Student: The surface this binder covers combines a target helix bearing hydrophobic and acidic side chains, neighbouring strands and a loop. The target is a LuxR family transcriptional regulator from Bacteroidota, and the design is an 89-residue minibinder.

Target: MMKTKKEIKDEYKLKKFPIGVFQIRNTINNKVFIDSSIDLDSIWNRHRFQLNFGIHTNKNLQKEWKQFGEENFVYEILSTLKQDTETAKRVNYDKEAKELALMIIEDIQPYGENGYM

Starting design: MSRSSRSEEERRRELEREIARVLARFIMRKLDEYIEEKGLEHLGEEGLMEVALGAQDAFIDEDDPIAEDVREELEEYVKRKAAELRRRR

Predicted starting complex, target first:
Amino acid sequence: MMKTKKEIKDEYKLKKFPIGVFQIRNTINNKVFIDSSIDLDSIWNRHRFQLNFGIHTNKNLQKEWKQFGEENFVYEILSTLKQDTETAKRVNYDKEAKELALMIIEDIQPYGENGYM
Amino acid sequence: MSRSSRSEEERRRELEREIARVLARFIMRKLDEYIEEKGLEHLGEEGLMEVALGAQDAFIDEDDPIAEDVREELEEYVKRKAAELRRRR
């Protein structure tokens, strides 16, 4: 059954983006940068753009991006929060993802020689 | 840097287990708040497990690769919590 132009547009508007916690990892020294995002599909492109143009706000990550090169970094999703229609009405997913990210950061300790934070 | 005997797949699996423990603690915080808010201190281990599984289902898809690891952590929490609540009665 063919979808109408309106149905295609409506499906795009209803698309849920994955929400959760990610890291950017230097594969040479295993240092990590950890953060949350309300759109895990788009956040990696945003970081790569900023790092390649030299405008990233994390100075430690920016420095090593230049030193080691983009090919030595990977983007890894650490956790994705479930989103169903009933729970979505009651849950502030941005707040929950930020809380979870803080707990993951506390566990991993991505500071000094272990990370960029 | 040592890359000799470990694959990226094994590293990822170890990371997943670590994240499952953190996610379980996140859920445990939500469970503690829920138990207090709803006055569920009277529940025994079986009732607490039912509540814990509901909380896990609220945050984790059942087919998520870490779901089993999270469940194992929550089972231990339920045992400890049930004993704690029993002592307070």
């Amino acid at each position: 059954m063919m979808k109408t132009k309106k149905e295609i547009k409506d499906e795009y508007k209803l698309k849920k983006f994955p929400i959760g916690v990610f890291q950017i990892r230097n594969t040479i020294n295993n240092k990590v940068f950890i953060d949350s995002s309300i759109d895990l599909d788009s956040i990696w492109n945003r970081h790569r753009f900023q790092l390649n143009f030299g405008i990233h706000t994390n100075k430690n990550l920016q420095k090593e991006w230049k030193q080691f090169g983009e090919e030595n970094f990977v983007y890894e999703i650490l956790s994705t929060l479930k989103q169903d229609t009933e729970t979505a009405k009651r849950v502030n997913y941005d707040k929950e993802a930020k809380e979870l990210a803080l707990m993951i950061i506390e566990d991993i300790q991505p500071y000094g020689e272990n990370g960029y934070m | 840097m040592s890359r000799s005997s470990r694959s990226e797949e094994e590293r990822r699996r170890e990371l997943e287990r670590e994240i499952a423990r953190v996610l379980a603690r996140f859920i445990m915080r939500k469970l503690d708040e829920y138990i207090e808010e709803k006055g569920l201190e009277h529940l025994g281990e079986e009732g607490l497990m039912e509540v814990a599984l509901g909380a896990q289902d609220a945050f984790i898809d059942e087919d998520d690769p870490i779901a089993e690891d999270v469940r194992e952590e929550l089972e231990e929490y339920v045992k400890r919590k049930a004993a704690e609540l029993r002592r307070r009665r």

Tutor: The binder's first helix lies against that helix and the strands, while its second meets the loop. Every structure and outcome we discuss is computed, not measured.

Student: The first step makes R11Q, R29F and K30R. In the binder's first helix, R11 touches target R25, R29 touches target M103, and K30 forms salt bridges with target E96 and E99. Does the binder attach better afterwards?

Tutor: No, it is predicted to attach far less well, so the start remains the current lead. No reliable placement emerges to show which change is responsible.

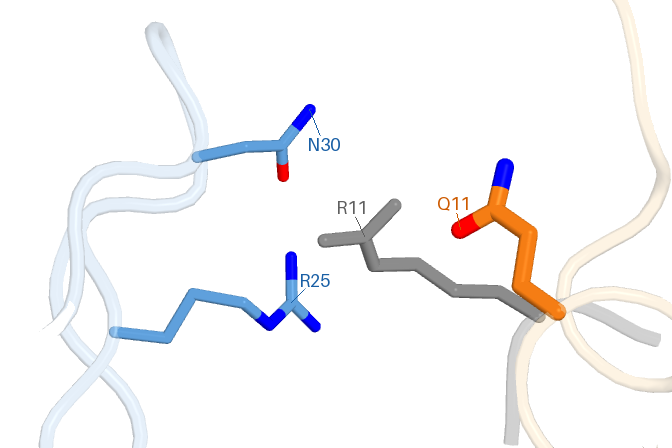
R11Q is overlaid on the earlier pose, with the old side chain gray, the new one orange, and target R25 and N30 blue. Throughout, dashed lines are the polar contacts of just the one model drawn; the text follows the consensus of the predictions, so the two can differ.

Student: Binder E18 lies against target D107, binder R25 against target M103, and binder F26 against target E96, E99, L100 and M103. How does E18Y with R25I and F26H rank?

Tutor: Below the current lead in predicted binding. The binder shifts, and none of the three keeps a stable contact. Smaller, more polar histidine may cover the hydrophobic patch poorly, though its effect isn't isolated.

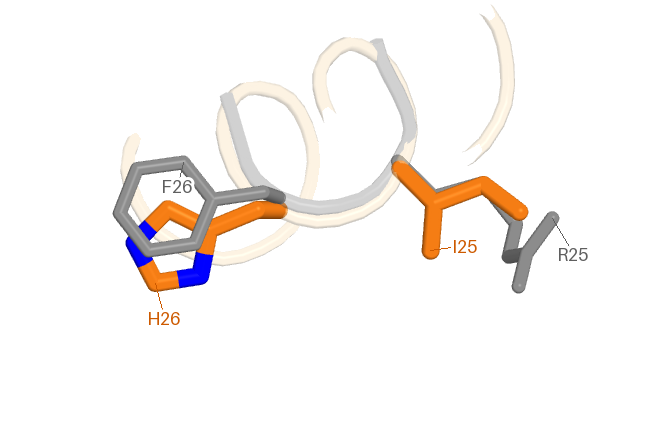
F26H and R25I are shown close up.

Student: In the second helix, binder F59 hydrogen-bonds to target K82, backbone to backbone. What does F59Y do to affinity?

Tutor: It raises predicted affinity greatly, and this becomes the current lead. Tyrosine adds a hydroxyl but makes the same backbone bond, so the contacts don't explain the gain.

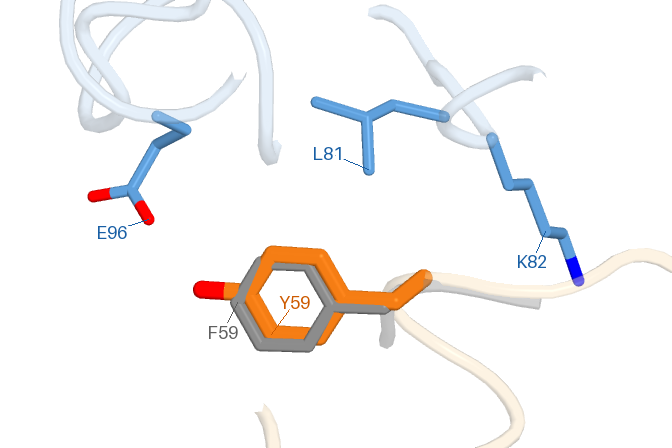
F59Y is shown with target L81, K82 and E96.

Student: Binder E8 pairs with target R25, binder L15 rests on target L78, and binder F26 covers the target helix. Do E8D, L15K and F26D improve things?

Tutor: It appears not; modelled binding worsens. The binder sits differently, with all three positions disengaged. Burying charges where hydrophobic side chains sat is probably costly.

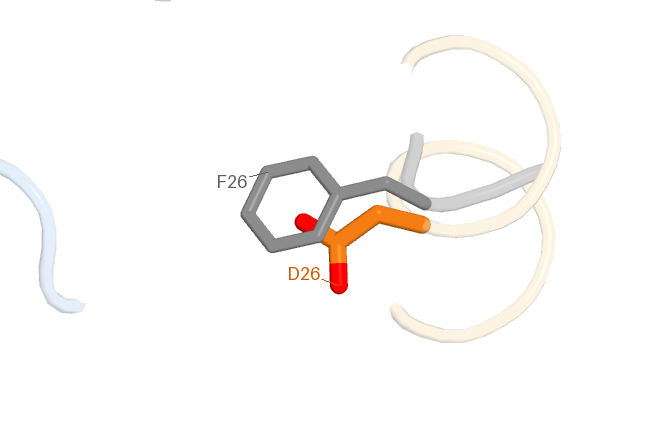
The close-up shows F26D.

Student: Binder E16, in the first helix, has no regular partner on the target. Does E16Q make it attach better?

Tutor: No, it is expected to attach about as before. Glutamine finds no partner either, and the current lead stays.

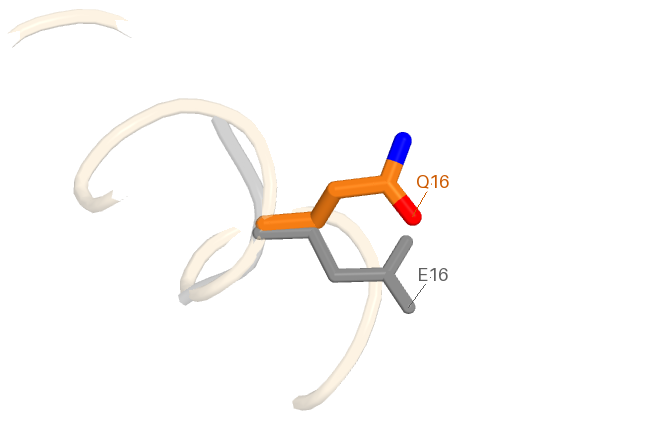
The binder's E16Q change is shown.

Student: Binder R12 grazes target E76, binder I19 sits against target L78 and I104, and binder F26 covers its usual patch. Where does R12Q with I19V and F26D rank?

Tutor: Below the current lead, by prediction. The pose changes and all three lose their contacts. Target E96 and E99 plausibly repel the aspartate, but F26D again comes with other changes.

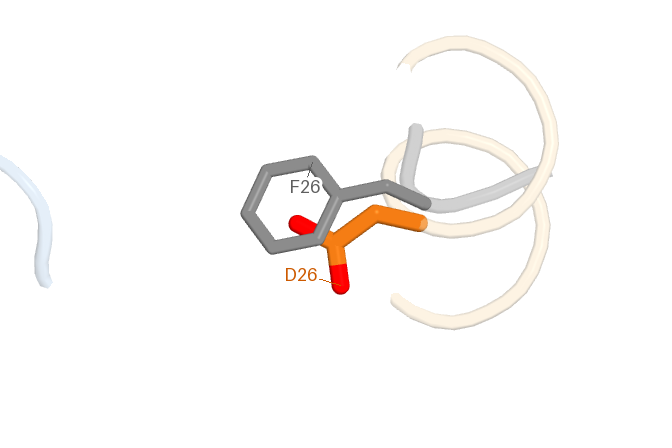
F26D is seen at close range.

Student: Binder A58, in the second helix, just brushes target K82. What does A58V do to affinity?

Tutor: It leaves computed affinity about unchanged and isn't kept. Valine also grazes target T87 and V91, and binder Y59 now meets target E96, apparently too little to matter.

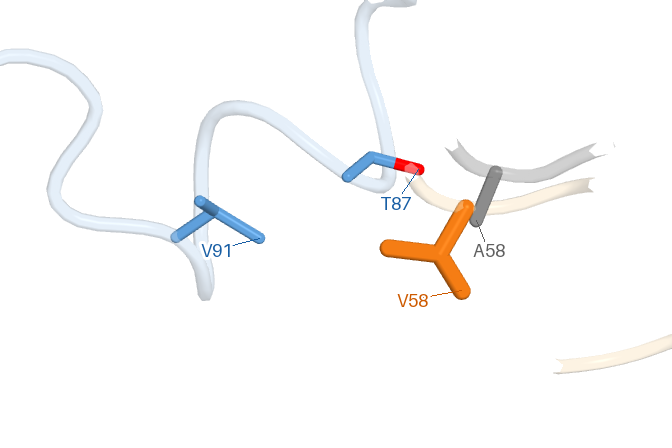
A58V is shown with target T87 and V91.

Student: Now E16Q and A58V come with H42G, in a binder loop. Of the old residues, only A58 reaches the target, lightly. Is the binder improved?

Tutor: It appears so; predicted binding strengthens, and all three enter the current lead. The new contacts match those of A58V alone. Glycine might ease the loop's geometry, but it isn't tested alone, so the combination may matter.

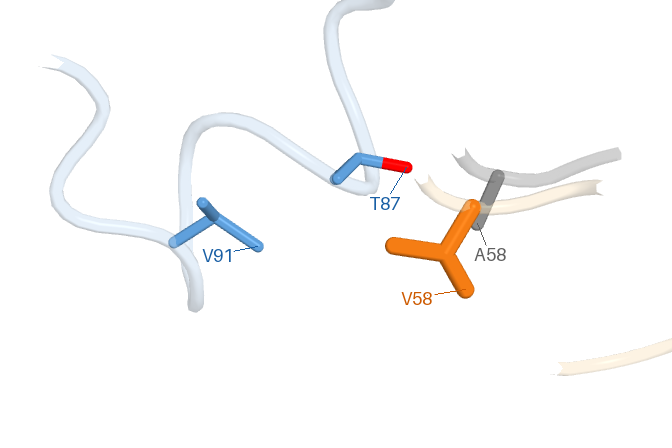
Target T87 and V91 appear beside A58V.

Student: Binder D69, in the third helix, is off the interface. Is attachment better after D69E?

Tutor: No, it is modelled as about the same. Glutamate keeps the charge and still engages nothing on the target.

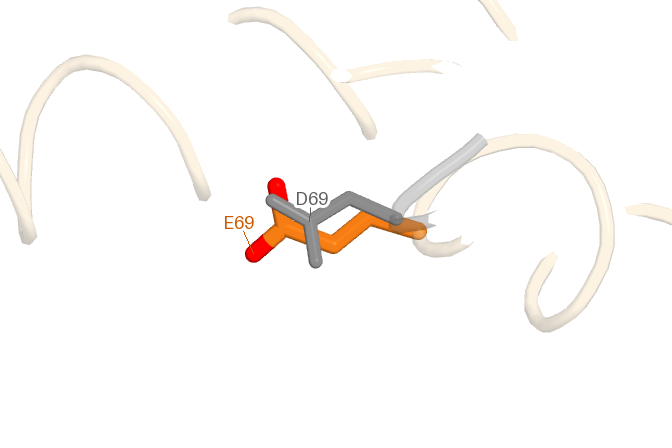
The close-up shows D69E.

Student: Binder D57 holds target K82 through a backbone hydrogen bond and a salt bridge, while binder E10 and R71 lack target partners. How does E10A with D57A and R71Y rank?

Tutor: Far below the current lead in predicted binding. A57 only skims target K82, and the other two remain uninvolved. Losing those polar bonds is the likeliest cause, though unproven.

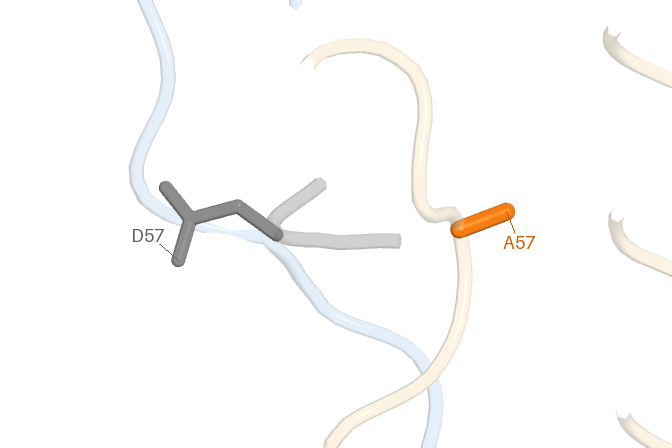
The binder's D57A change is shown.

Student: What does E10A alone, at that uninvolved first-helix position, do to affinity?

Tutor: It leaves predicted affinity essentially unchanged. Alanine makes no lasting contact, which points to D57A, R71Y or both for the previous loss.

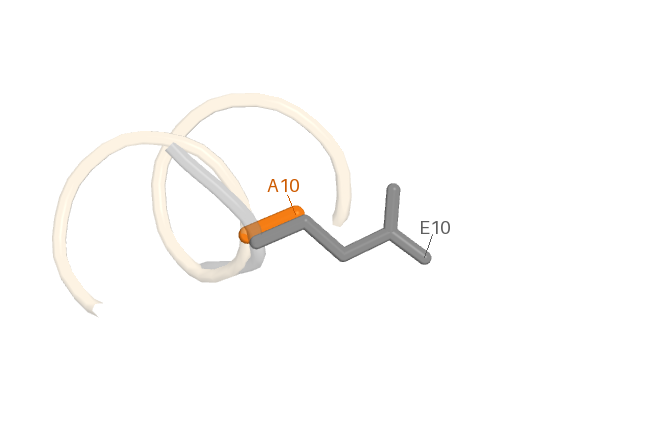
E10A is seen at close range.

Student: Binder E75, in the third helix, has no stable target contact. Is E75K an improvement?

Tutor: It appears not; computed binding holds level. The lysine stays off the target. Elsewhere, binder R29 gains a salt bridge with target E99 and binder R25 loses one with target D107, perhaps an even trade.

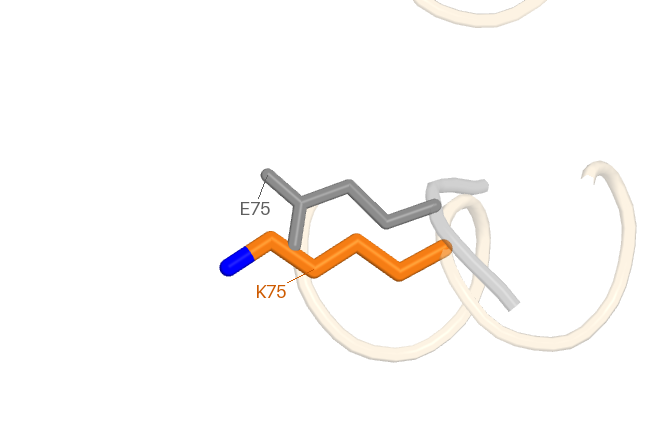
The close-up shows E75K.

Student: Binder R11 touches target R25 and pairs with target E76, binder F26 covers the target helix, and binder V58 brushes the target loop. Does it attach better with R11L, F26Y and V58A?

Tutor: No, it is predicted to attach far less well, with no dependable pose. A lost salt bridge or a buried tyrosine hydroxyl could contribute, but the effects can't be separated.

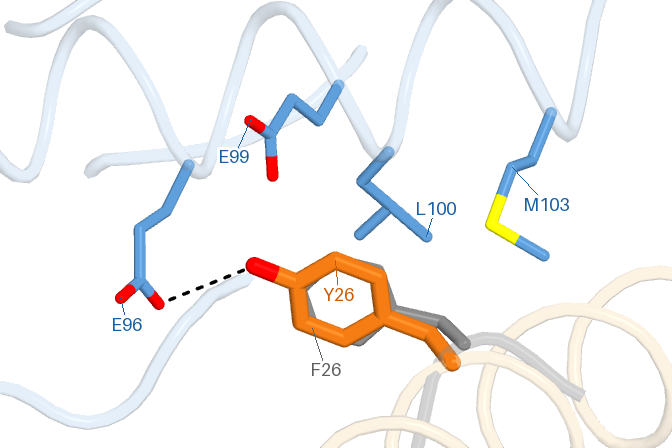
F26Y is shown with target E96, E99, L100 and M103.

Student: I35L, V51I and A55L alter residues in the binder's first two helices that don't engage the target. Where does this variant rank?

Tutor: Above the current lead in modelled binding, so it takes over. None of the new residues engages the target either. Binder R25 trades its bridge to target D107 for contact with M103, and binder R29 pairs with target E99. Similar shifts accompany E75K without benefit, so better packing within the binder may be the reason.

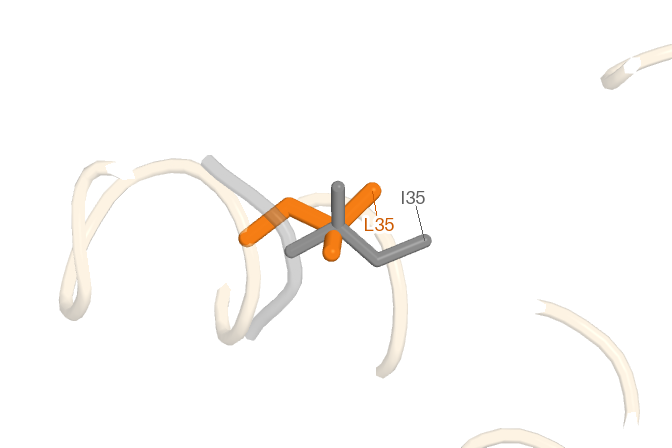
The binder's I35L change is shown.

Student: Binder Y59 bonds to the backbone of target K82 and leans on target E96. What does reverting it, Y59F, do to affinity?

Tutor: It leaves expected affinity about unchanged, and tyrosine stays. Phenylalanine keeps both contacts, so the hydroxyl seems dispensable in this background, and the earlier gain remains unexplained.

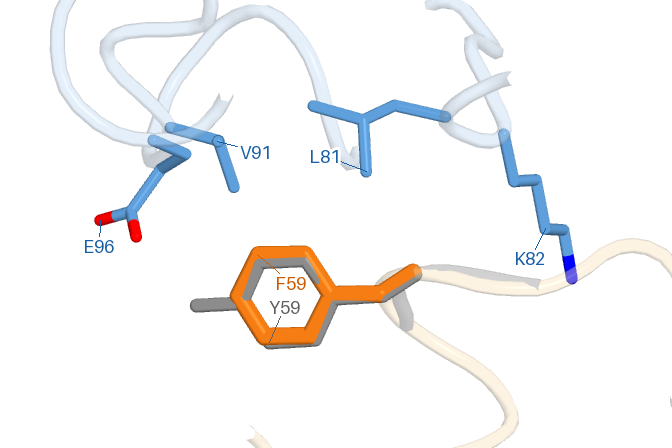
Y59F is shown with target L81, K82, V91 and E96.

Student: Binder D57 still has its backbone bond and salt bridge to target K82. Does D57N improve the design?

Tutor: It appears not; predicted binding is similar. Asparagine keeps the backbone bond and replaces the salt bridge with a hydrogen bond, suggesting a neutral polar partner suffices.

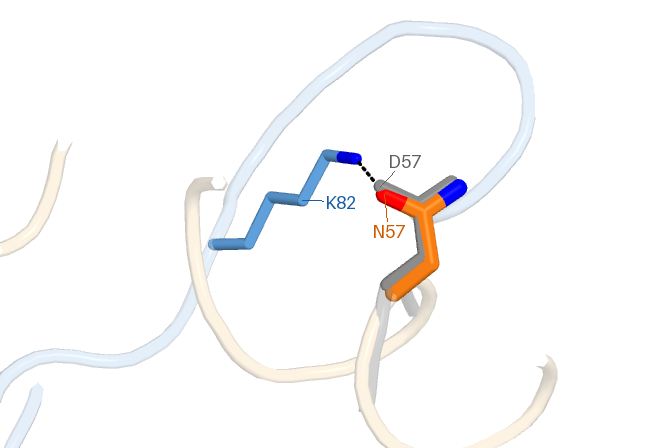
D57N appears beside target K82.

Student: Binder K30 pairs with target E96 and E99. Is attachment better after K30E?

Tutor: No, it is computed to be far weaker. Glutamate puts a negative charge beside both acids, probably turning attraction into repulsion, and here a single change is responsible.

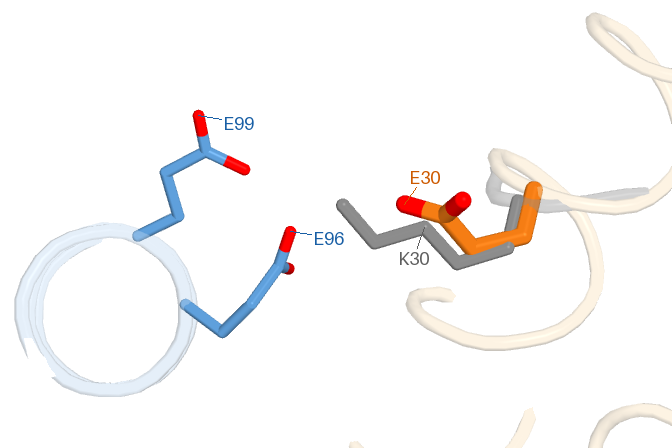
K30E is shown with target E96 and E99.

Student: Binder R25 rests on target M103, binder F26 covers the surrounding patch, and binder V58 skims the target loop. How does R25Y with F26G and V58Y rank?

Tutor: Far below the current lead in predicted binding, and its placement is uncertain. Glycine removes the ring and may loosen the helix, though either tyrosine could also interfere.

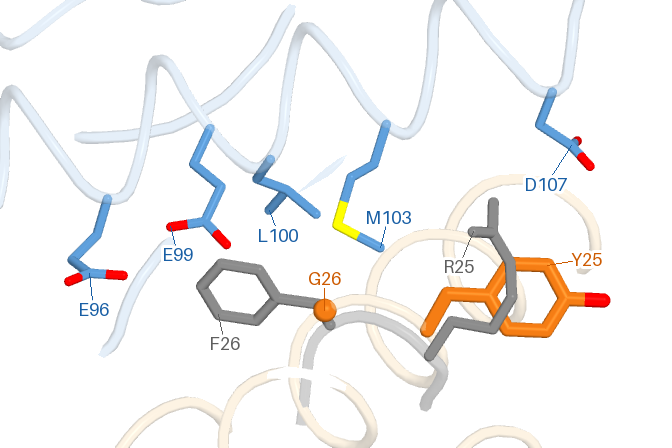
F26G and R25Y are overlaid on the earlier pose beside target E96, E99, L100, M103 and D107.

Student: Which design comes out best overall?

Tutor: The one carrying F59Y, then E16Q, H42G and A58V, then I35L, V51I and A55L. It is predicted to bind far better than the start, with a confidently modelled interface.

Final design: MSRSSRSEEERRRELQREIARVLARFIMRKLDEYLEEKGLEGLGEEGLMEIALGLQDVYIDEDDPIAEDVREELEEYVKRKAAELRRRR

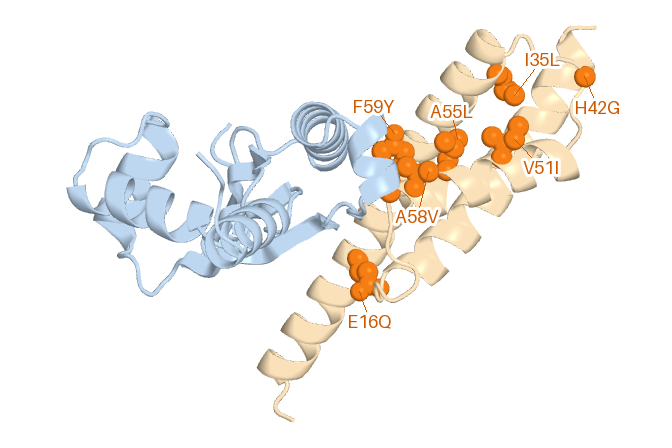
The whole final complex shows the target in pale blue, the binder in pale orange, and side chains that differ from the start as orange spheres.

Student: So what does this target want from a binder?

Tutor: The predictions favor a hydrophobic helix face, binder L15, I19, V22, L23 and F26, against target L78, L100, M103 and I104. Every variant replacing F26 fares worse, though none changes it alone. Around that face, they favor positive charge at binder position 30 for target E96 and E99, while binder E8, R11 and R29 supply further salt bridges.

At target K82, they favor a hydrogen-bonding aspartate or asparagine at binder position 57 and an aromatic residue at 59, where tyrosine matches or beats phenylalanine. Grouped changes away from the interface can help, whereas single surface swaps there do little. They argue against an acid at binder position 30, charged or tiny replacements in the hydrophobic face, and probably any loss of the polar hold on target K82.